# Shaping an antibody against a cyanobacterial phosphopantetheine-containing protein

A glutamate near the start of the target's first helix draws attention at once: the starting antibody packs against it, hydrogen-bonds to its backbone and pairs a lysine with its charge. The target is a phosphopantetheine-containing protein from Cyanophyceae, and the binder is an antibody Fv.

Target sequence: MMLSLEQIQQKSHDVVLEVLPNVTSEELEYDTDLFSIGLDSITAMSLVLTLQETFEVAFETSEISFDNFRTLGNIVELIEKKYTGLSQDAESLSAVN

Starting antibody: VH: EVKLEESGGGLVQPGGSMKLSCAASGFDFGKYAMDWVRQSPEKGLEWVAEINIKSFDYAIHYAESVKGRFTVSRDDSKSSVYLQMNSLRAEDTGIYYCSGGYFTYWGQGTLVTVSA VL: QVVLTQSPGIMSASPGEKVTITCSASSSLISVYWFQQKPGTSPKLWIYSTSKLISGVPARFRGSGSGTSYSLTISRMEAEDAATYYCQQFSKSPPTFGGGTKLEIK

Computed backbone of the complex, before any changes:
Amino acid sequence: MMLSLEQIQQKSHDVVLEVLPNVTSEELEYDTDLFSIGLDSITAMSLVLTLQETFEVAFETSEISFDNFRTLGNIVELIEKKYTGLSQDAESLSAVN
Amino acid sequence: EVKLEESGGGLVQPGGSMKLSCAASGFDFGKYAMDWVRQSPEKGLEWVAEINIKSFDYAIHYAESVKGRFTVSRDDSKSSVYLQMNSLRAEDTGIYYCSGGYFTYWGQGTLVTVSA
Amino acid sequence: QVVLTQSPGIMSASPGEKVTITCSASSSLISVYWFQQKPGTSPKLWIYSTSKLISGVPARFRGSGSGTSYSLTISRMEAEDAATYYCQQFSKSPPTFGGGTKLEIK
């Protein structure tokens, strides 16, 4: 495991500022609603693609949702799940249940 | 089924060397960072080393207690991770686990005993 | 590095008793993970992201907490729950584990 959760948080923070260049670091807190500071469907697509590149992950279609990308906290949790592989195990068990 | 299997442990004198191996199956080995964790009665569970995947340039990190003495490596073609341990000390005694996916998957462990 | 202090170190509980194990961190964390270990076996991931149960973990288990204070609770102790429980963090580098809580059946 290379990235700590705080490192994932910092990299995600930097990606958000790249995708939303008019947002300042001071406006962007862990629980800030990204849609309230300028995220829309076009910039959300850019966010998803840039996060995939930054973290070397591929998001499933079911993972691409407003709730998963609403805050930095949501993004951190999503990346955590991709690195642990728990999303694969959880999704498989949900399909059975 | 995910399976991790460590091997190479045994008895060694202080100052000696030993190489541990971990063979993985049942998951996409090349997509996950791999870690070594050891366990002893005195210190409990202690992270030892990690090696990342190719896209992160196989970046390596060590616990301070083993830095300069231990070397971690991986061979993606064999789905294997290794721990070369040199200049062994009594406090290195423990069960050594191979772990992957942010400590989600664990092997059964291999015992390393460092005793005069 | 982050020190995780578990309490108690050892405890016994009778079948049906509520069990609470605590994990205190030397600095604020995003989350903790809990592992169960039975003698002669490796640790098993039991609870992830503070409160989420691994598939197959009985619903009597609960994880909770935030900041520097976290806990694992068993609503009704069962004999099979006798094990050592470890908390663990990778919110900050390096990853660290608690000292463990040995839970025995009475």

Every structure and outcome here is computed, and none comes from a laboratory measurement. H: and L: mark the antibody's heavy and light chains, each numbered sequentially, and residues without a prefix belong to the target. Each design is compared with the parent sequence, the best one so far.

## H:Y102L/L:P95I

Is H:Y102L/L:P95I likely to strengthen binding?

Result: No, it probably weakens it greatly. In the parent sequence, H:Y102 of CDR-H3 hydrogen-bonds to the L3 backbone and rests against Y83 and T84, while L:P95 of CDR-L3 makes no lasting contact. The variant has no reliable pose. Leucine cannot supply that side-chain bond, and losing proline may reshape CDR-L3, so either mutation could be responsible.

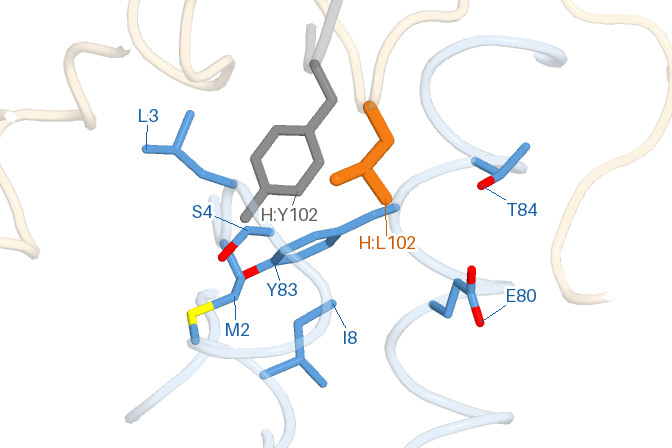
H:Y102L near L3, Y83 and T84, with the old side chain gray, the new one orange and target residues blue. In every panel, a dashed line is a polar contact in that particular model; the text follows the consensus of the predictions, so the two can differ.

## H:F56S/H:Y102L

Is the H:F56S/H:Y102L variant a stronger binder than the parent sequence?

Result: No, it is predicted to be far weaker. Serine removes the CDR-H2 ring that lies against E56, and again the antibody cannot be placed with confidence. Suspicion falls on the shared H:Y102L, although it is never tested alone.

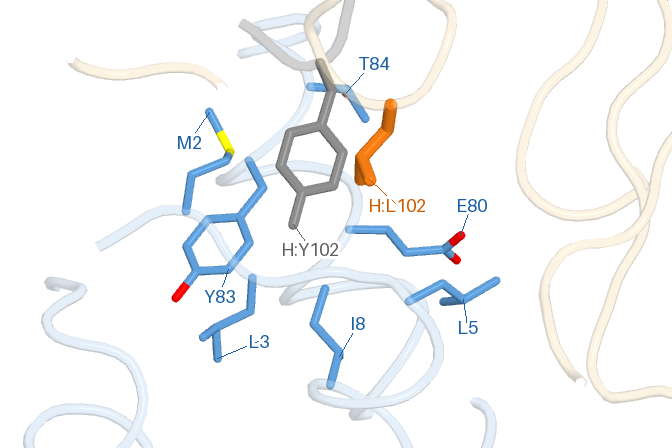
H:Y102L with target residues including L3, Y83 and T84.

## L:F90M

Any binding penalty from L:F90M?

Result: None is predicted, and no bonus either. Methionine keeps this CDR-L3 position's backbone hydrogen bond with L5 but gives up the ring's packing there. Elsewhere, H:W47 and H:H61 gain contacts with M2, while the H:Y102 bond to L3 and the L:S55 contact with L93 disappear. The gains and losses may cancel. The parent sequence stays.

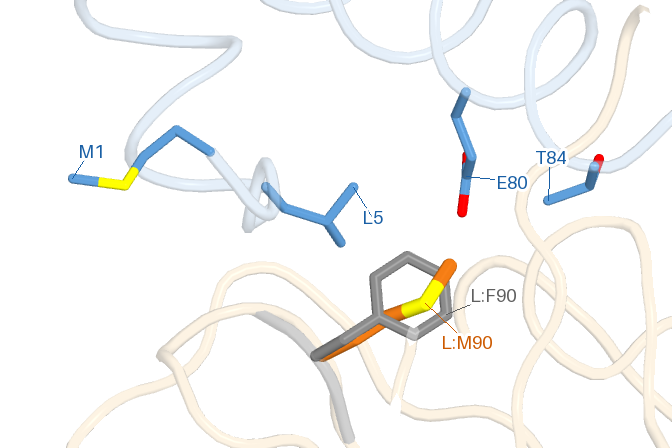
L:F90M beside M1, L5, E80 and T84.

## H:F56L/L:I30F

Is binding to the target lower or higher after H:F56L/L:I30F?

Result: Much lower, by prediction. H:F56 originally leans on E56, and L:I30 of CDR-L1 fits against L5 and E6; the variant finds no dependable arrangement. Both positions remain hydrophobic, which suggests that shape matters at one or both.

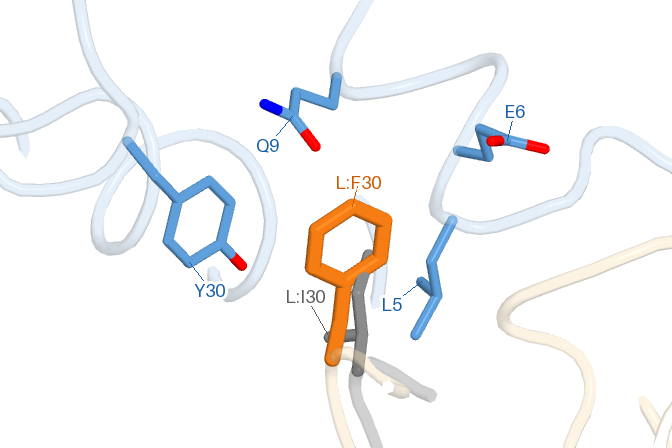
L:I30F near L5, E6, Q9 and Y30.

## H:N52F/L:I54W

Would you expect H:N52F/L:I54W to loosen this binder's hold on the target?

Result: Yes, the modelled hold loosens sharply. H:N52 in CDR-H2 only grazes M2, and L:I54 in CDR-L2 only grazes L86. Large rings might seem a way to close those gaps, yet no convincing complex forms. They may crowd the target or distort their own loops.

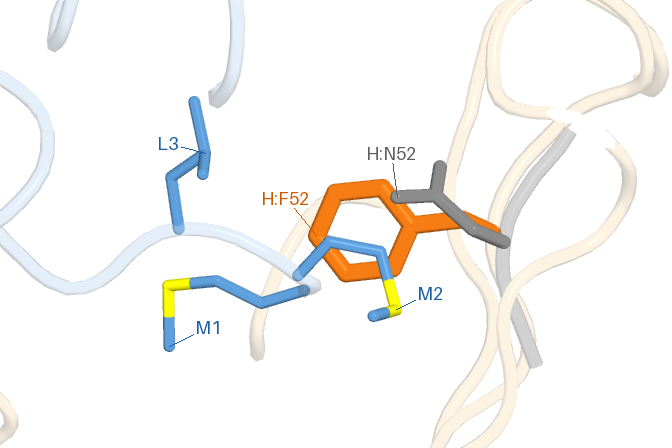
H:N52F near M1, M2 and L3, with the variant laid onto the parent's pose.

## H:T104L/L:S28Y

Would H:T104L/L:S28Y hurt how this binder sticks to the target?

Result: Yes, it is predicted to hurt. In CDR-H3, leucine trades threonine's hydrogen bond to the T84 backbone for packing on L86. In CDR-L1, tyrosine loses even serine's faint touch on E6. H:H61 gains a bond to the M2 backbone, but H:Y32 leaves Y83 and H:Y102 releases L3. The new contacts apparently do not repay a poorer fit around Y83 and T84.

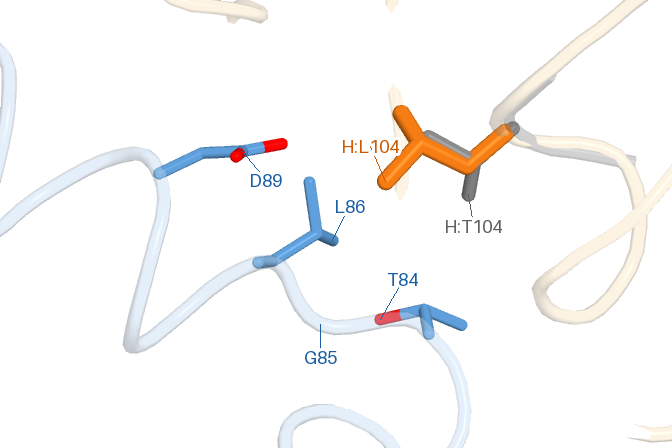
H:T104L beside T84, G85, L86 and D89.

## H:Y102T/L:K52G

Is H:Y102T/L:K52G likely to strengthen binding?

Result: Yes, likely, and this design becomes the parent sequence. Threonine gives up the bond to L3, hydrogen-bonds to the Y83 backbone instead, and nestles against M1 and T84. Unlike leucine, it retains a hydroxyl, which may explain why it is accepted.

In CDR-L2, glycine removes a salt bridge with E77, but also a positive charge uncomfortably close to K81. Elsewhere, L:S91 gains packing on L5 and H:E50 loses its packing on M2. Neither mutation can claim the improvement alone.

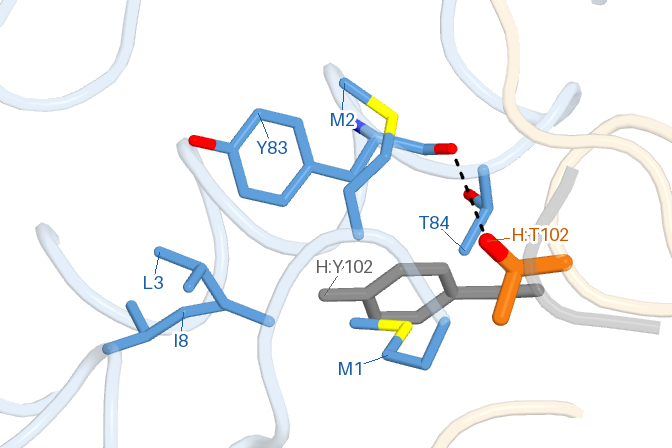
H:Y102T with target residues including M1, Y83 and T84.

## H:F56W/L:K92I

Is the H:F56W/L:K92I variant a stronger binder than the parent sequence?

Result: No, it is expected to be much weaker. H:F56 now sits against both L3 and E56, where tryptophan may be too large. L:K92 in CDR-L3 packs on E6 and forms a salt bridge with it, which isocyclic or aliphatic hydrocarbon side chains such as isoleucine's cannot do. The variant's placement is too uncertain to show which change matters more.

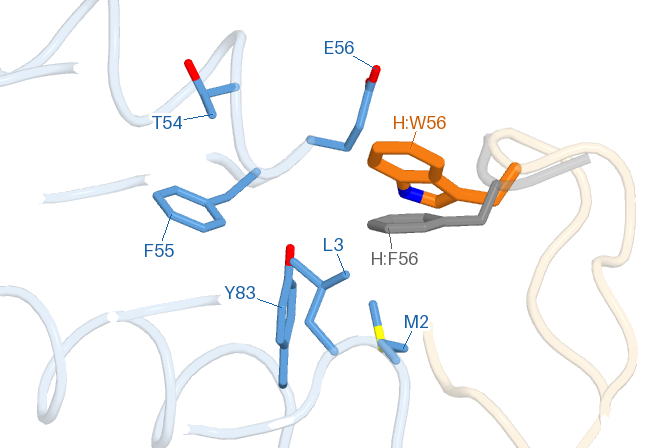
H:F56W near L3, F55, E56 and Y83, with the variant laid onto the parent's pose.

## H:T104R/L:S91D

Any binding penalty from H:T104R/L:S91D?

Result: Yes, a heavy predicted penalty. In the parent sequence, H:T104 lies against G85, while L:S91 of CDR-L3 touches L5 and shares a backbone hydrogen bond with E6. No trustworthy pose survives. Aspartate would bring negative charge close to E6, and arginine may be too long for threonine's place.

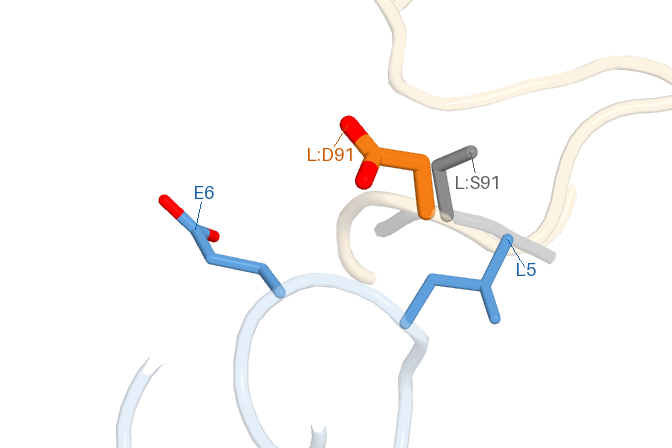
L:S91D next to L5 and E6.

## H:T102P

Is binding to the target lower or higher after H:T102P?

Result: Far lower in the prediction, and here a single mutation is responsible. Threonine's packing on M1 and T84 and its bond to Y83 give way to an unresolved interface. Proline lacks both a hydroxyl and a backbone NH, and it restricts the loop's shape. Together with the leucine designs, this suggests that position 102 prefers a side chain able to hydrogen-bond.

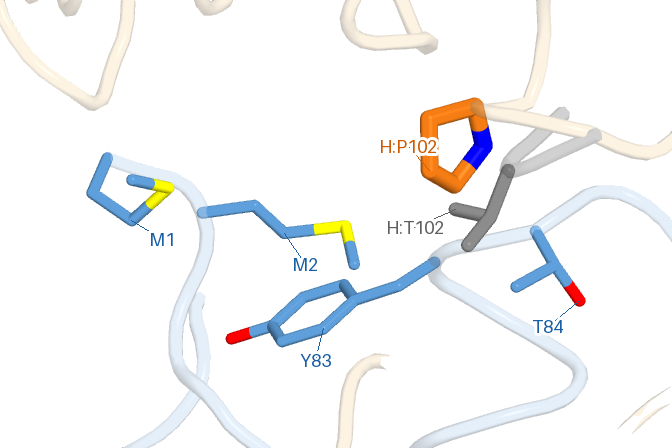
H:T102P among M1, M2, Y83 and T84.

## H:D28N/L:Y33W

Would you expect H:D28N/L:Y33W to loosen this binder's hold on the target?

Result: Yes, the computed hold is far looser, with no settled pose. H:D28 in CDR-H1 merely brushes Q88, whereas L:Y33 in CDR-L1 both packs on E80 and hydrogen-bonds to it. Tryptophan adds bulk and removes the hydroxyl, making it the likelier culprit, though the pairing leaves that unproven.

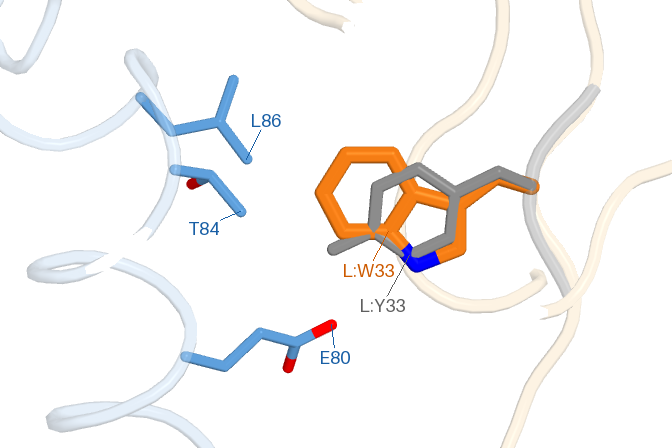
L:Y33W near E80, T84 and L86, with the variant laid onto the parent's pose.

## L:F90W

Would L:F90W hurt how this binder sticks to the target?

Result: No, it should actually help, and the design becomes the parent sequence. Phenylalanine touches M1 and L5; tryptophan covers S4, L5 and I8 while preserving the backbone bond with L5. L:S91 stops packing on L5, but H:W47 and H:E50 settle against M2, and H:H61 against M1.

The broader ring probably fills the hydrophobic surface at the start of the helix more completely. Methionine's earlier neutral result fits this reading: phenylalanine is replaceable, but leaves room unused.

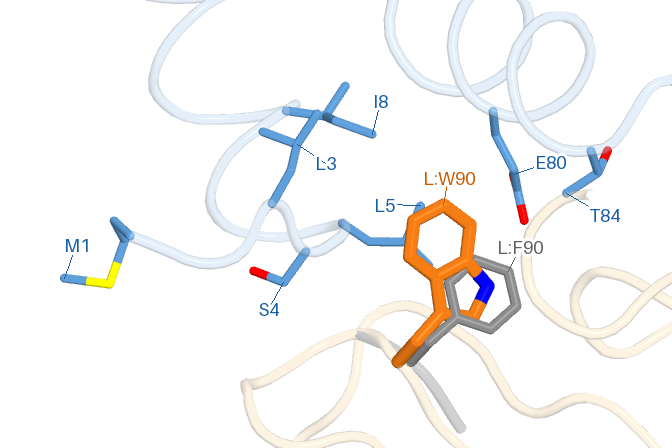
L:F90W with target residues including S4, L5 and I8.

## L:S28R

Is L:S28R likely to strengthen binding?

Result: No, it is probably neutral. A positive charge near E6 sounds attractive, but arginine, like serine, hardly reaches it and forms no salt bridge. This CDR-L1 position seems too peripheral to matter much, and the parent sequence is retained.

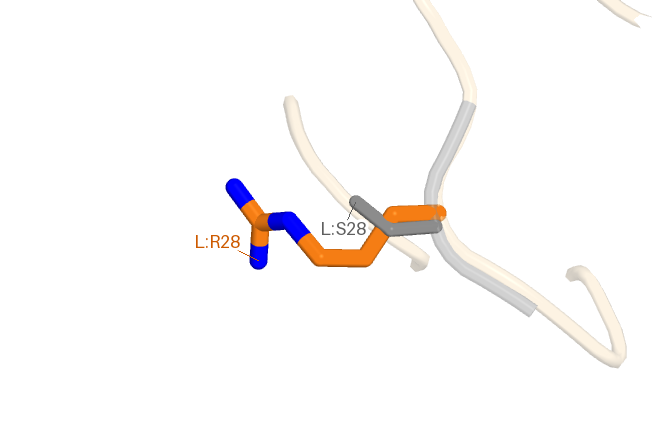
L:S28R, with no target residue close enough to be drawn.

## H:I53R/H:Y105T

Is the H:I53R/H:Y105T variant a stronger binder than the parent sequence?

Result: Yes, it is predicted to be stronger and takes over as the parent sequence. In CDR-H2, isoleucine has no stable contact, whereas arginine hydrogen-bonds to the backbone of F55 and E56. In CDR-H3, tyrosine by now only skims T84 and G85, whereas threonine packs on L93.

H:F27 and H:Y32 also meet L93, and H:T104 meets L86. The smaller residue may make room for the target's C-terminal tail, but the two mutations' contributions cannot be separated.

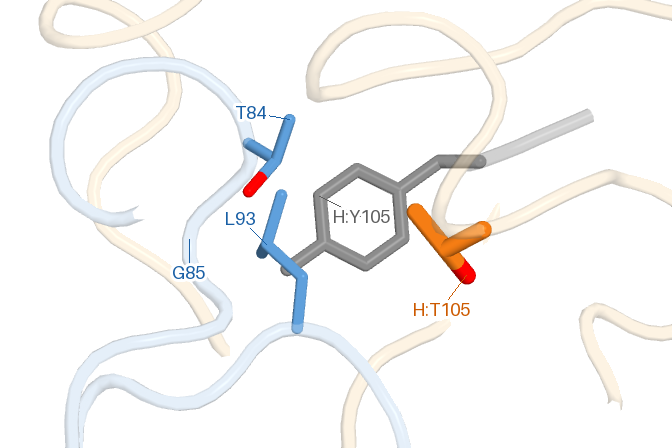
H:Y105T near T84, G85 and L93.

## H:R53Y

Any binding penalty from H:R53Y?

Result: None is expected, nor any bonus. Tyrosine keeps the hydrogen bond to the E56 backbone and drops the one to F55. Positive charge therefore seems unnecessary here, and a donor with enough reach may suffice. Arginine stays in the parent sequence.

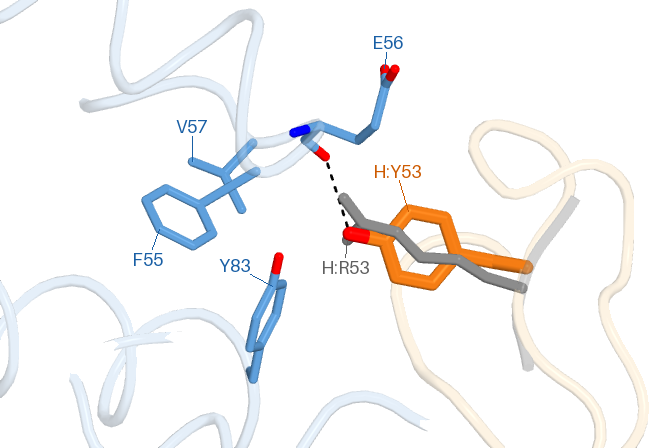
H:R53Y beside F55, E56, V57 and Y83.

## L:Y48E/L:K92I

Is binding to the target lower or higher after L:Y48E/L:K92I?

Result: Predicted binding is much lower, and no credible pose remains. The framework residue L:Y48 normally lies across K81 and L86. Glutamate might pair with K81, but offers leucine a poor surface. L:K92I again removes the salt bridge with E6; both designs carrying it fare badly, though each includes another plausible cause.

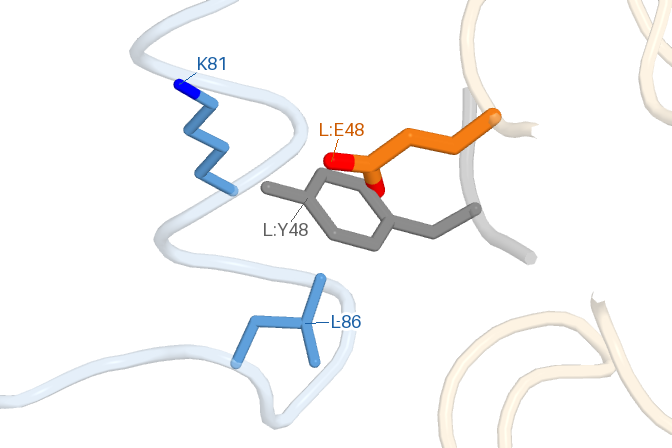
L:Y48E next to K81 and L86.

## The resulting antibody

The best design overall carries H:I53R/H:Y102T/H:Y105T/L:K52G/L:F90W. It is predicted to bind far better than the starting antibody, with a confidently modelled interface.

Final sequence: VH: EVKLEESGGGLVQPGGSMKLSCAASGFDFGKYAMDWVRQSPEKGLEWVAEINRKSFDYAIHYAESVKGRFTVSRDDSKSSVYLQMNSLRAEDTGIYYCSGGTFTTWGQGTLVTVSA VL: QVVLTQSPGIMSASPGEKVTITCSASSSLISVYWFQQKPGTSPKLWIYSTSGLISGVPARFRGSGSGTSYSLTISRMEAEDAATYYCQQWSKSPPTFGGGTKLEIK

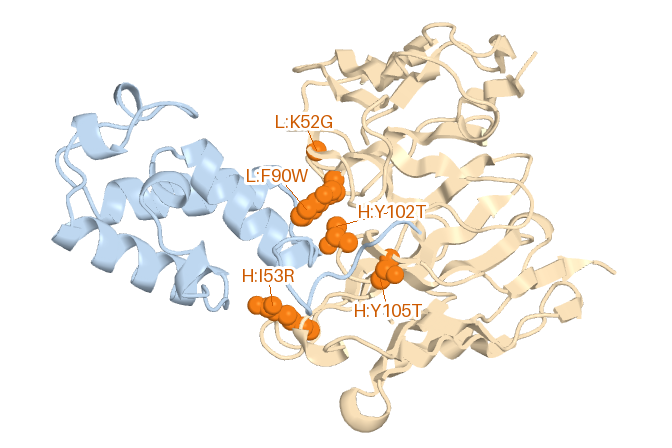
The whole final complex, with the target pale blue, the antibody pale orange and the side chains that differ from the start as orange spheres.

## What this target wants from a binder

At the target's N-terminus, the predictions favor a broad aromatic ring at L:90 over S4, L5 and I8, the only gain traced to a single mutation. Around it, L:I30, L:S91 and L:K92 hold E6, while H:W47, H:E50, H:H61 and L:P95 gather around M2.

Along the last helix, the models favor keeping L:Y33 and L:S49 as hydrogen-bond partners for E80, L:Y48 over K81 and L86, and H:T104 at the T84 backbone. Threonine suits H:102, although it makes no steady contact in the final model, so its role may include shaping the loop. Glycine at L:52 accompanies a gain, perhaps by relieving repulsion from K81.

Near F55 and E56, the favored combination is H:F56 with a long donor, arginine or tyrosine, at H:53. Threonine at H:105 joins H:F27 and H:Y32 around L93, and L:I54, L:S55 and L:V57 receive V96.

The predictions argue most directly against proline at H:102. With less certainty, because these mutations come in pairs, they disfavor leucine there, replacing H:F56 or H:T104, added bulk at L:30, L:33, H:52 or L:54, acidic residues at L:48 or L:91, and removing the lysine that pairs with E6.